# Changes to a nanobody against profilin

The target is profilin: MAGWNAYIDNLMADGTCQDAAIVGYKDSPSVWAAVPGKTFVNITPAEVAVLVGKDRSSFFVNGLTLGGQKCSVIRDSLLQDGEFTMDLRTKSTGGAPTFNITVTMTAKTLVLLMGKEGVHGGMINKKCYEMASHLRRSQY

The starting nanobody, numbered sequentially rather than by an antibody scheme: QVQLQESGGGLVQAGGSLRLSCAVSGIIASFDSVYWYRQAPGKQRELVAIITDEGSTNYADSAKGRFTISRDNTKNTVYLQMDNLKPEDTAVYYCNAKFFLLRYWGQGTQVTVSS

In silico complex, binder last:
Amino acid sequence: MAGWNAYIDNLMADGTCQDAAIVGYKDSPSVWAAVPGKTFVNITPAEVAVLVGKDRSSFFVNGLTLGGQKCSVIRDSLLQDGEFTMDLRTKSTGGAPTFNITVTMTAKTLVLLMGKEGVHGGMINKKCYEMASHLRRSQY
Amino acid sequence: QVQLQESGGGLVQAGGSLRLSCAVSGIIASFDSVYWYRQAPGKQRELVAIITDEGSTNYADSAKGRFTISRDNTKNTVYLQMDNLKPEDTAVYYCNAKFFLLRYWGQGTQVTVSS
């Protein structure tokens, strides 16, 4: 998936995010590109199945994981036409800071972004949404 | 990695024509906008023409009526057709592609128009 690294570079370019990934969710889910050595590179097929699954309520109670990182689901419109976004926040242990996450869905991919400490969720959502829009215009 | 490769430059007599090409590689989806710039010796780099992913075009006053920008999405290539060339068109021509938040530059191609 060598051509997908440019998308990670672009998502990371303005310094607002600490992690990013492009994930294929169809058939055999896999990470197509991600920031090396961070969290999203470790996303598993089971975690993808939770994200795109038809059960849209259990994860509000139980949370979910992304690359093993426990997250709370704040808002889910991932399967909603015209939106295709899901907002999450990392769960803290020992008073560590939390970070905002947006997941977006395109025809073939999920785009994931994790903001740096203090970066507003709306900003992360907007950037993730805009990348997904770019990909959909290109049939991805 | 994203790469831009210009070609089609050279030496031409005034009144002649050249077609520049900018081939873009290293991306999966199509690029957003592509720009042609030029830089003559001792001068600032200046915008010549723009084409968007939707096909809309815009031209600097110096290029209007003489230059035509176009794109072939099947080849991921953008062209600059330059007609009725003048000695003042002599410059290195650069393509620049915008892809989401980043811009990428080619190495440039020399166009020289003799009197």

All structures and effects on binding here are computed predictions, not measurements.

## D53S

Predicted affinity for the D53S mutant is about level with the starting design. In CDR2, D53 forms a salt bridge with profilin's R137, while serine finds no lasting partner. The bridge seems to add little here, as is common for charge pairs that compete with water. The starting design remains the template, the best design so far, on which the next mutant is built.

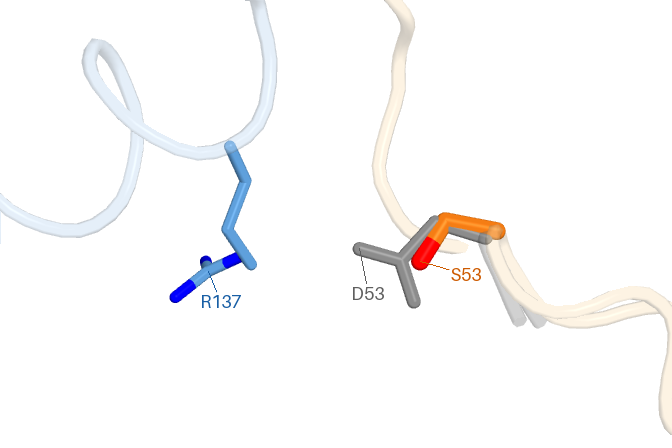
D53S beside profilin's R137, with the old side chain in gray, the new one in orange and target residues in blue. Each close-up shows one of several predicted models, with close polar atoms joined by dashes; the text goes by what most predictions agree on, which may be fewer bonds.

## F99A

The computed verdict on F99A is detrimental. In CDR3, the F99 ring lies against profilin's A6, Y7, N10 and H134, whereas alanine offers only a backbone hydrogen bond to N10. Elsewhere, the nanobody's I27 and D32 pick up the target's Y7 and R137 respectively, apparently too little to replace the lost packing. F99 stays.

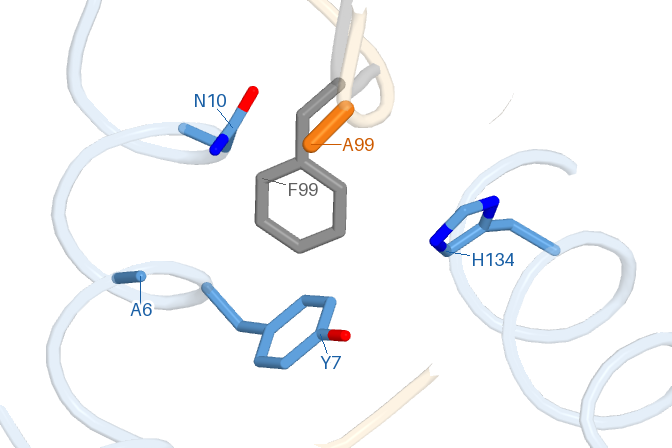
F99A with profilin's A6, Y7, N10 and H134.

## S33A and F99A

Pairing S33A with F99A is predicted to weaken binding relative to the template. Nanobody position 33 has no persistent contact as serine or alanine, and A99 again trades ring packing for a backbone hydrogen bond to profilin's N10. Since F99A loses on its own, the missing ring is the simplest explanation. Neither change is kept.

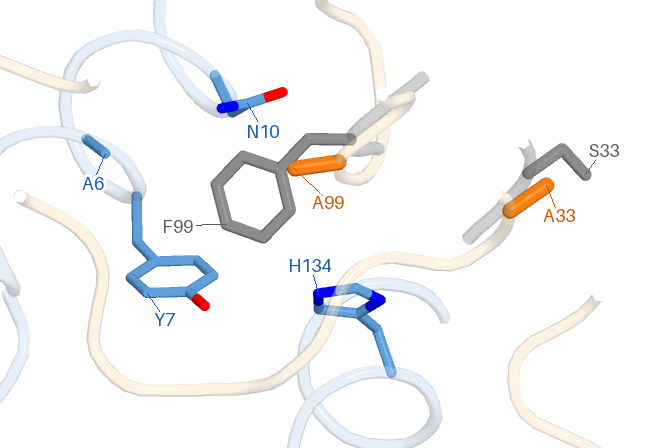
S33A and F99A, shown with the target's A6, Y7, N10 and H134.

## S30P and D32A

The prediction for S30P with D32A, both in CDR1, is a gain. S30 makes a backbone hydrogen bond to profilin's S138, which proline only grazes. A32 gives up the aspartate's hydrogen bond to the target's H134, and the nanobody's F99 comes off the target's A6.

These losses don't explain an improvement. Proline may stiffen the loop, or removing the aspartate may spare the cost of stripping water from a charge, but the effects can't be separated. This mutant becomes the template.

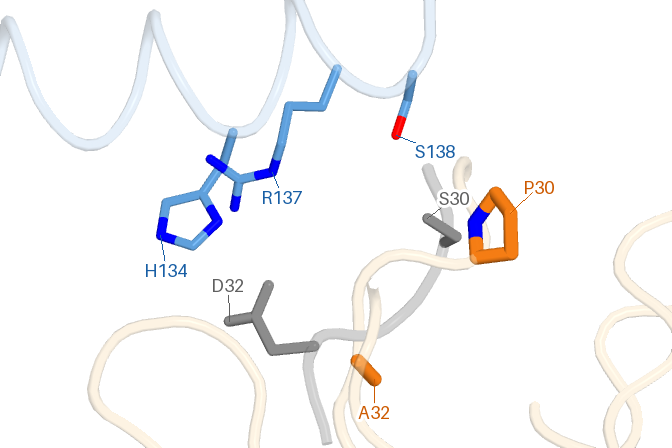
S30P and D32A near profilin's H134, R137 and S138.

## A32I

Against the new template, A32I is predicted to bind better. Neither side chain holds a contact with profilin, so the benefit is probably indirect. Nearby in CDR1, I27 now rests on the target's A6, and I28 forms a main-chain hydrogen bond with the backbone of the target's G3. The bulkier, branched residue may settle the loop against profilin's N-terminal end. I32 is carried forward.

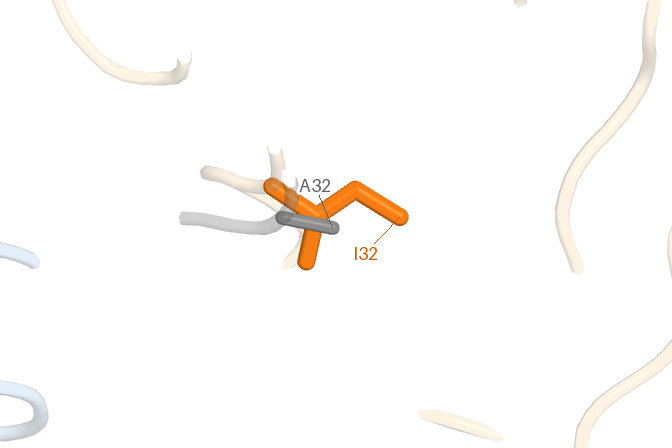
A32I, with no profilin residue near enough to be drawn.

## I28V and F31L

With I28V and F31L in CDR1, the modelled outcome is an improvement. V28 keeps the isoleucine's backbone bond to profilin's G3 and its packing against G3, W4 and Y140. The nanobody's V28 and A29 also gain backbone hydrogen bonds to the target's Y7.

Where F31 meets only profilin's S138, L31 lies along H134, R137 and S138 on the same helix. Smaller hydrophobic side chains may let the loop seat more closely, though neither change can claim the credit alone. Both join the template.

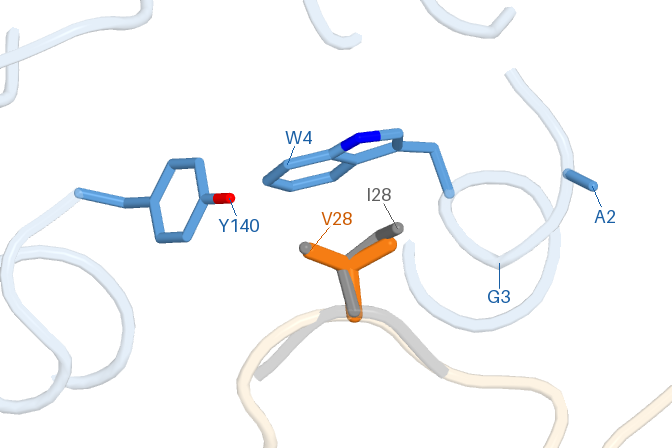
I28V among profilin's A2, G3, W4 and Y140.

## D53Q and L101A

Predicted affinity for D53Q with L101A is sharply down. Q53 loses the salt bridge to profilin's R137 and only brushes that residue and H134. In CDR3, A101 keeps the backbone bond to the target's N10 but loses the leucine's packing against A13 and D14. CDR1 also sheds contacts.

D53S is tolerated in the starting design, which casts suspicion on the missing leucine without proving it responsible. The template stands.

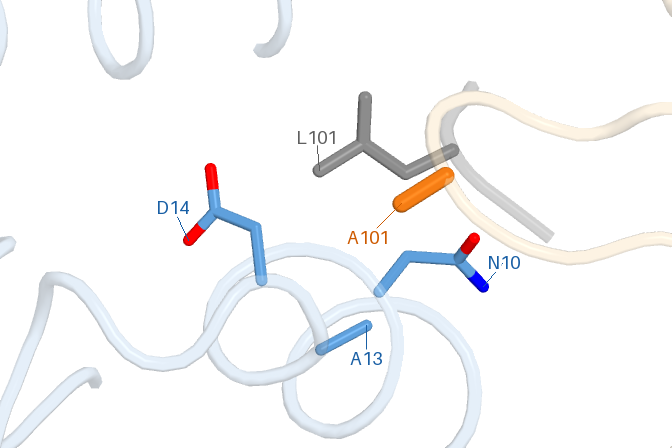
L101A with profilin's N10, A13 and D14.

## L31N and F99Y

L31N with F99Y is computed to be strongly detrimental. Polar N31 only skims profilin's H134 and S138, where leucine packs along the helix. The nanobody's V28 and A29 also lose backbone bonds to the target's G3, Y7 and S138.

Y99 retains the ring's contacts with profilin's Y7 and N10 and adds H134, so the damage seems more likely to come from CDR1. Both changes are dropped.

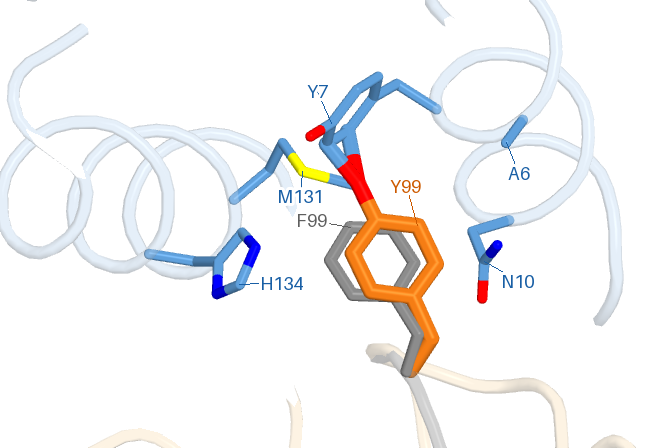
F99Y beside the target's A6, Y7, N10, M131 and H134.

## I27T and L102M

I27T with L102M is expected to make binding much weaker. I27 sits against profilin's A6 and Y7, but the smaller, more polar threonine makes only glancing contact with G3 and Y7. Neighboring CDR1 backbone bonds disappear too.

In CDR3, M102 reproduces the leucine's packing against the target's D9, N10 and A13, along with its backbone bond to N10. That makes T27 the likelier cause, and the template is unchanged.

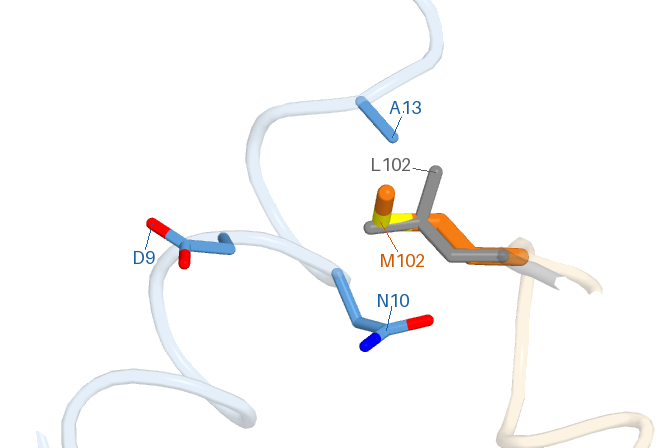
L102M against profilin's D9, N10 and A13.

## I27R and L31D

The prediction for I27R with L31D is a large loss. R27 leaves profilin's A6, lies against G3, W4 and Y7, and hydrogen bonds to Y140. Meanwhile, the nanobody's V28 loses its hold on the target's G3 and W4, as if displaced by the arginine.

D31 exchanges the leucine's packing for hydrogen bonds to profilin's Y7 and S138. The new polar bonds apparently don't repay putting charges where hydrophobic residues fit. Neither is kept.

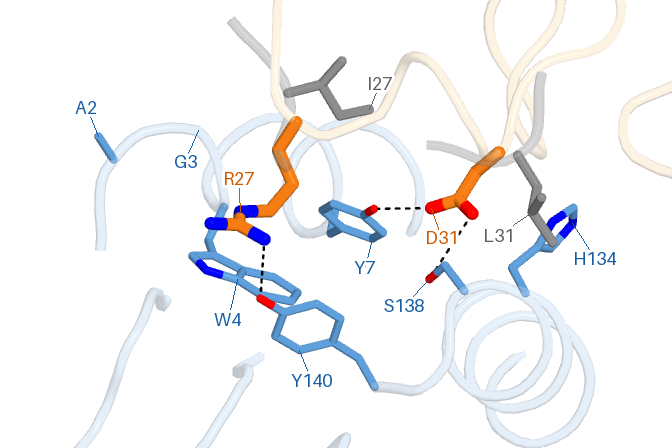
I27R and L31D with profilin's G3, W4, Y7, H134, S138 and Y140.

## E54F and Y104F

Compared with the template, E54F with Y104F is predicted to bind far worse. In CDR2, E54 hardly reaches profilin's R137, while F54 packs against it. In CDR3, F104 lacks the tyrosine's hydroxyl and loses the hydrogen bond to the target's N10. The nanobody's I27 and V28 lose contacts as well.

The missing hydroxyl, the removal of an acid near an arginine, or both could be responsible. The pair is discarded.

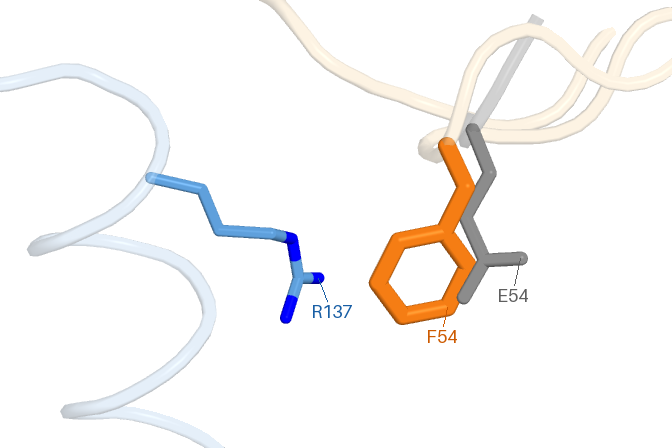
E54F next to profilin's R137.

## L31F and L101S

With L31F and L101S, modelled binding declines. Restoring F31 narrows that position's contact from profilin's H134, R137 and S138 to S138 alone. S101 keeps the backbone bond to the target's N10 and adds a bond to that residue's main chain, but no longer covers A13 and D14. The extra hydrogen bond seems a poor trade for packing at both sites, and the leucines stay.

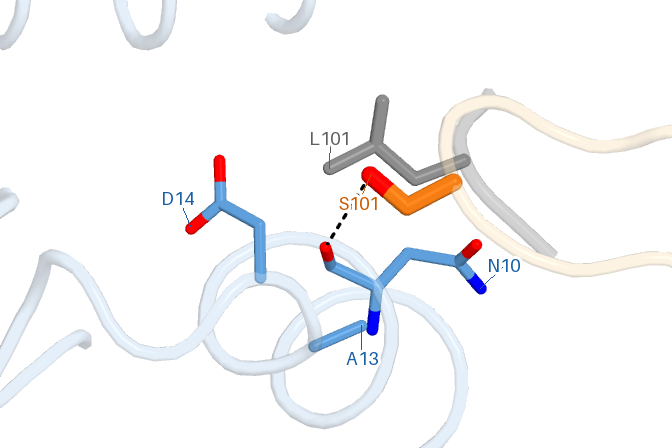
L101S with the target's N10, A13 and D14.

## F99W and F100N

Predicted affinity for F99W with F100N is down. The larger W99 extends beyond profilin's Y7 and N10 to A6, M131 and H134. Next to it in CDR3, F100 spans the target's N10, K127, E130, M131 and H134, whereas N100 touches and hydrogen bonds to N10 only.

The F100 ring bridges profilin's N- and C-terminal helices, and losing it plausibly outweighs anything tryptophan adds. The template keeps both phenylalanines.

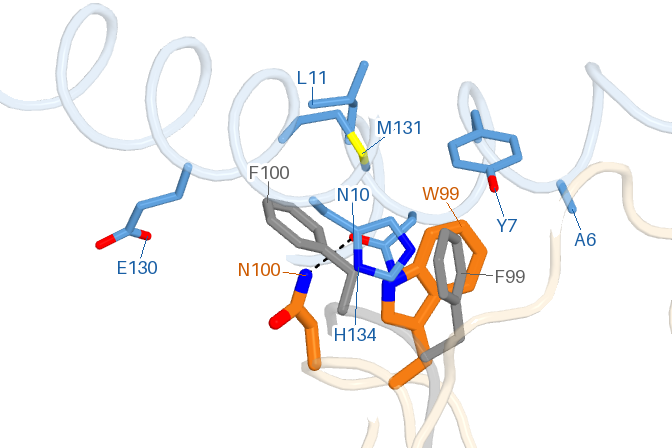
F99W and F100N among profilin's A6, Y7, N10, L11, E130, M131 and H134.

## V28I and L101K

The computed verdict on V28I with L101K is heavily unfavorable. I28 still packs against profilin's G3, W4 and Y140 but lacks the valine's backbone bonds to G3 and Y7. K101 abandons the target's A13 and D14 for a salt bridge with E130. That charge pair apparently can't offset the losses in the two loops, so neither change is adopted.

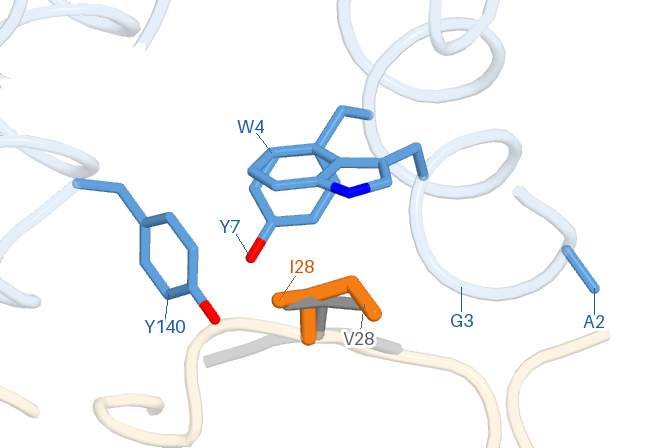
V28I with profilin's A2, G3, W4, Y7 and Y140.

## V28S and L101S

V28S with L101S is expected to weaken binding greatly. S28 preserves the valine's backbone bonds but no longer reaches profilin's Y140. S101 again engages the target's N10 while leaving A13 and D14. Because the hydrogen bonds survive, lost hydrophobic packing is the likely cause. The template stays as it is.

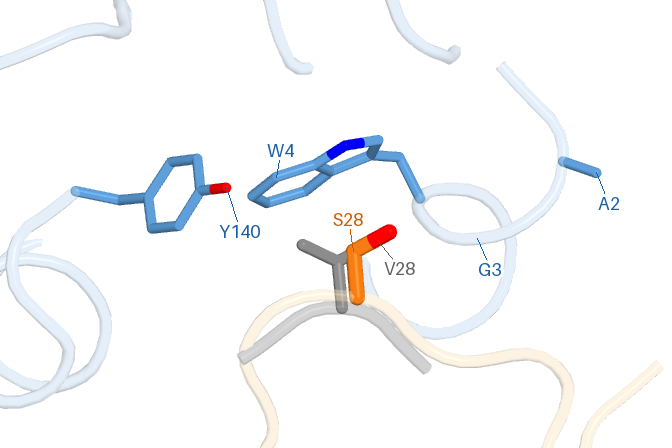
V28S beside profilin's A2, G3, W4 and Y140.

## What profilin wants from a binder

The best design carries I28V, S30P, F31L and D32I. It has a confidently modelled interface and is predicted to bind far better than the start.

Its sequence: QVQLQESGGGLVQAGGSLRLSCAVSGIVAPLISVYWYRQAPGKQRELVAIITDEGSTNYADSAKGRFTISRDNTKNTVYLQMDNLKPEDTAVYYCNAKFFLLRYWGQGTQVTVSS

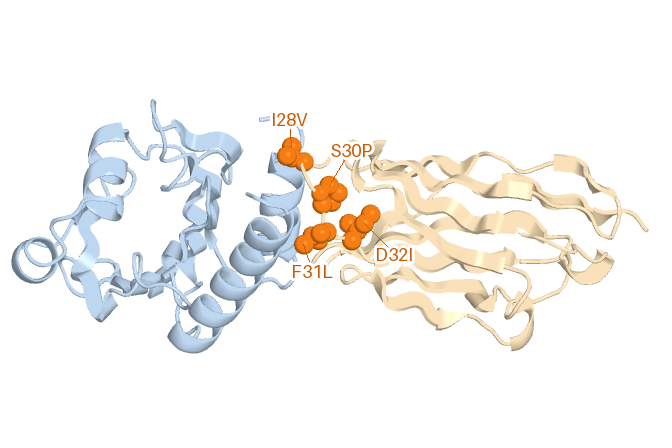
The whole final complex, with profilin in pale blue, the nanobody in pale orange and side chains that differ from the start as orange spheres.

In CDR1, the predictions favor aliphatic side chains: I27 on profilin's A6 and Y7, V28 on its G3, W4 and Y140, and L31 along its H134, R137 and S138. The nanobody's V28 and A29 supply backbone hydrogen bonds, while I32, and perhaps P30, seem to help by shaping the loop.

In CDR3, they favor aromatic F99 and F100 against the terminal helices, with L101 and L102 around the target's A13. Profilin's N10 is the polar hub, bonding to the nanobody's Y104 and to the backbones of both leucines. The salt bridge from the nanobody's D53 looks dispensable, at least in the starting design.

The predictions argue against stripping the ring from nanobody position 99. They also disfavor small, polar or charged replacements at 27, 28, 31, 100 and 101, and loss of the hydroxyl at 104, though that evidence comes from paired changes. On this surface, they favor keeping well-fitted hydrophobic packing over trading it for a new hydrogen bond or salt bridge.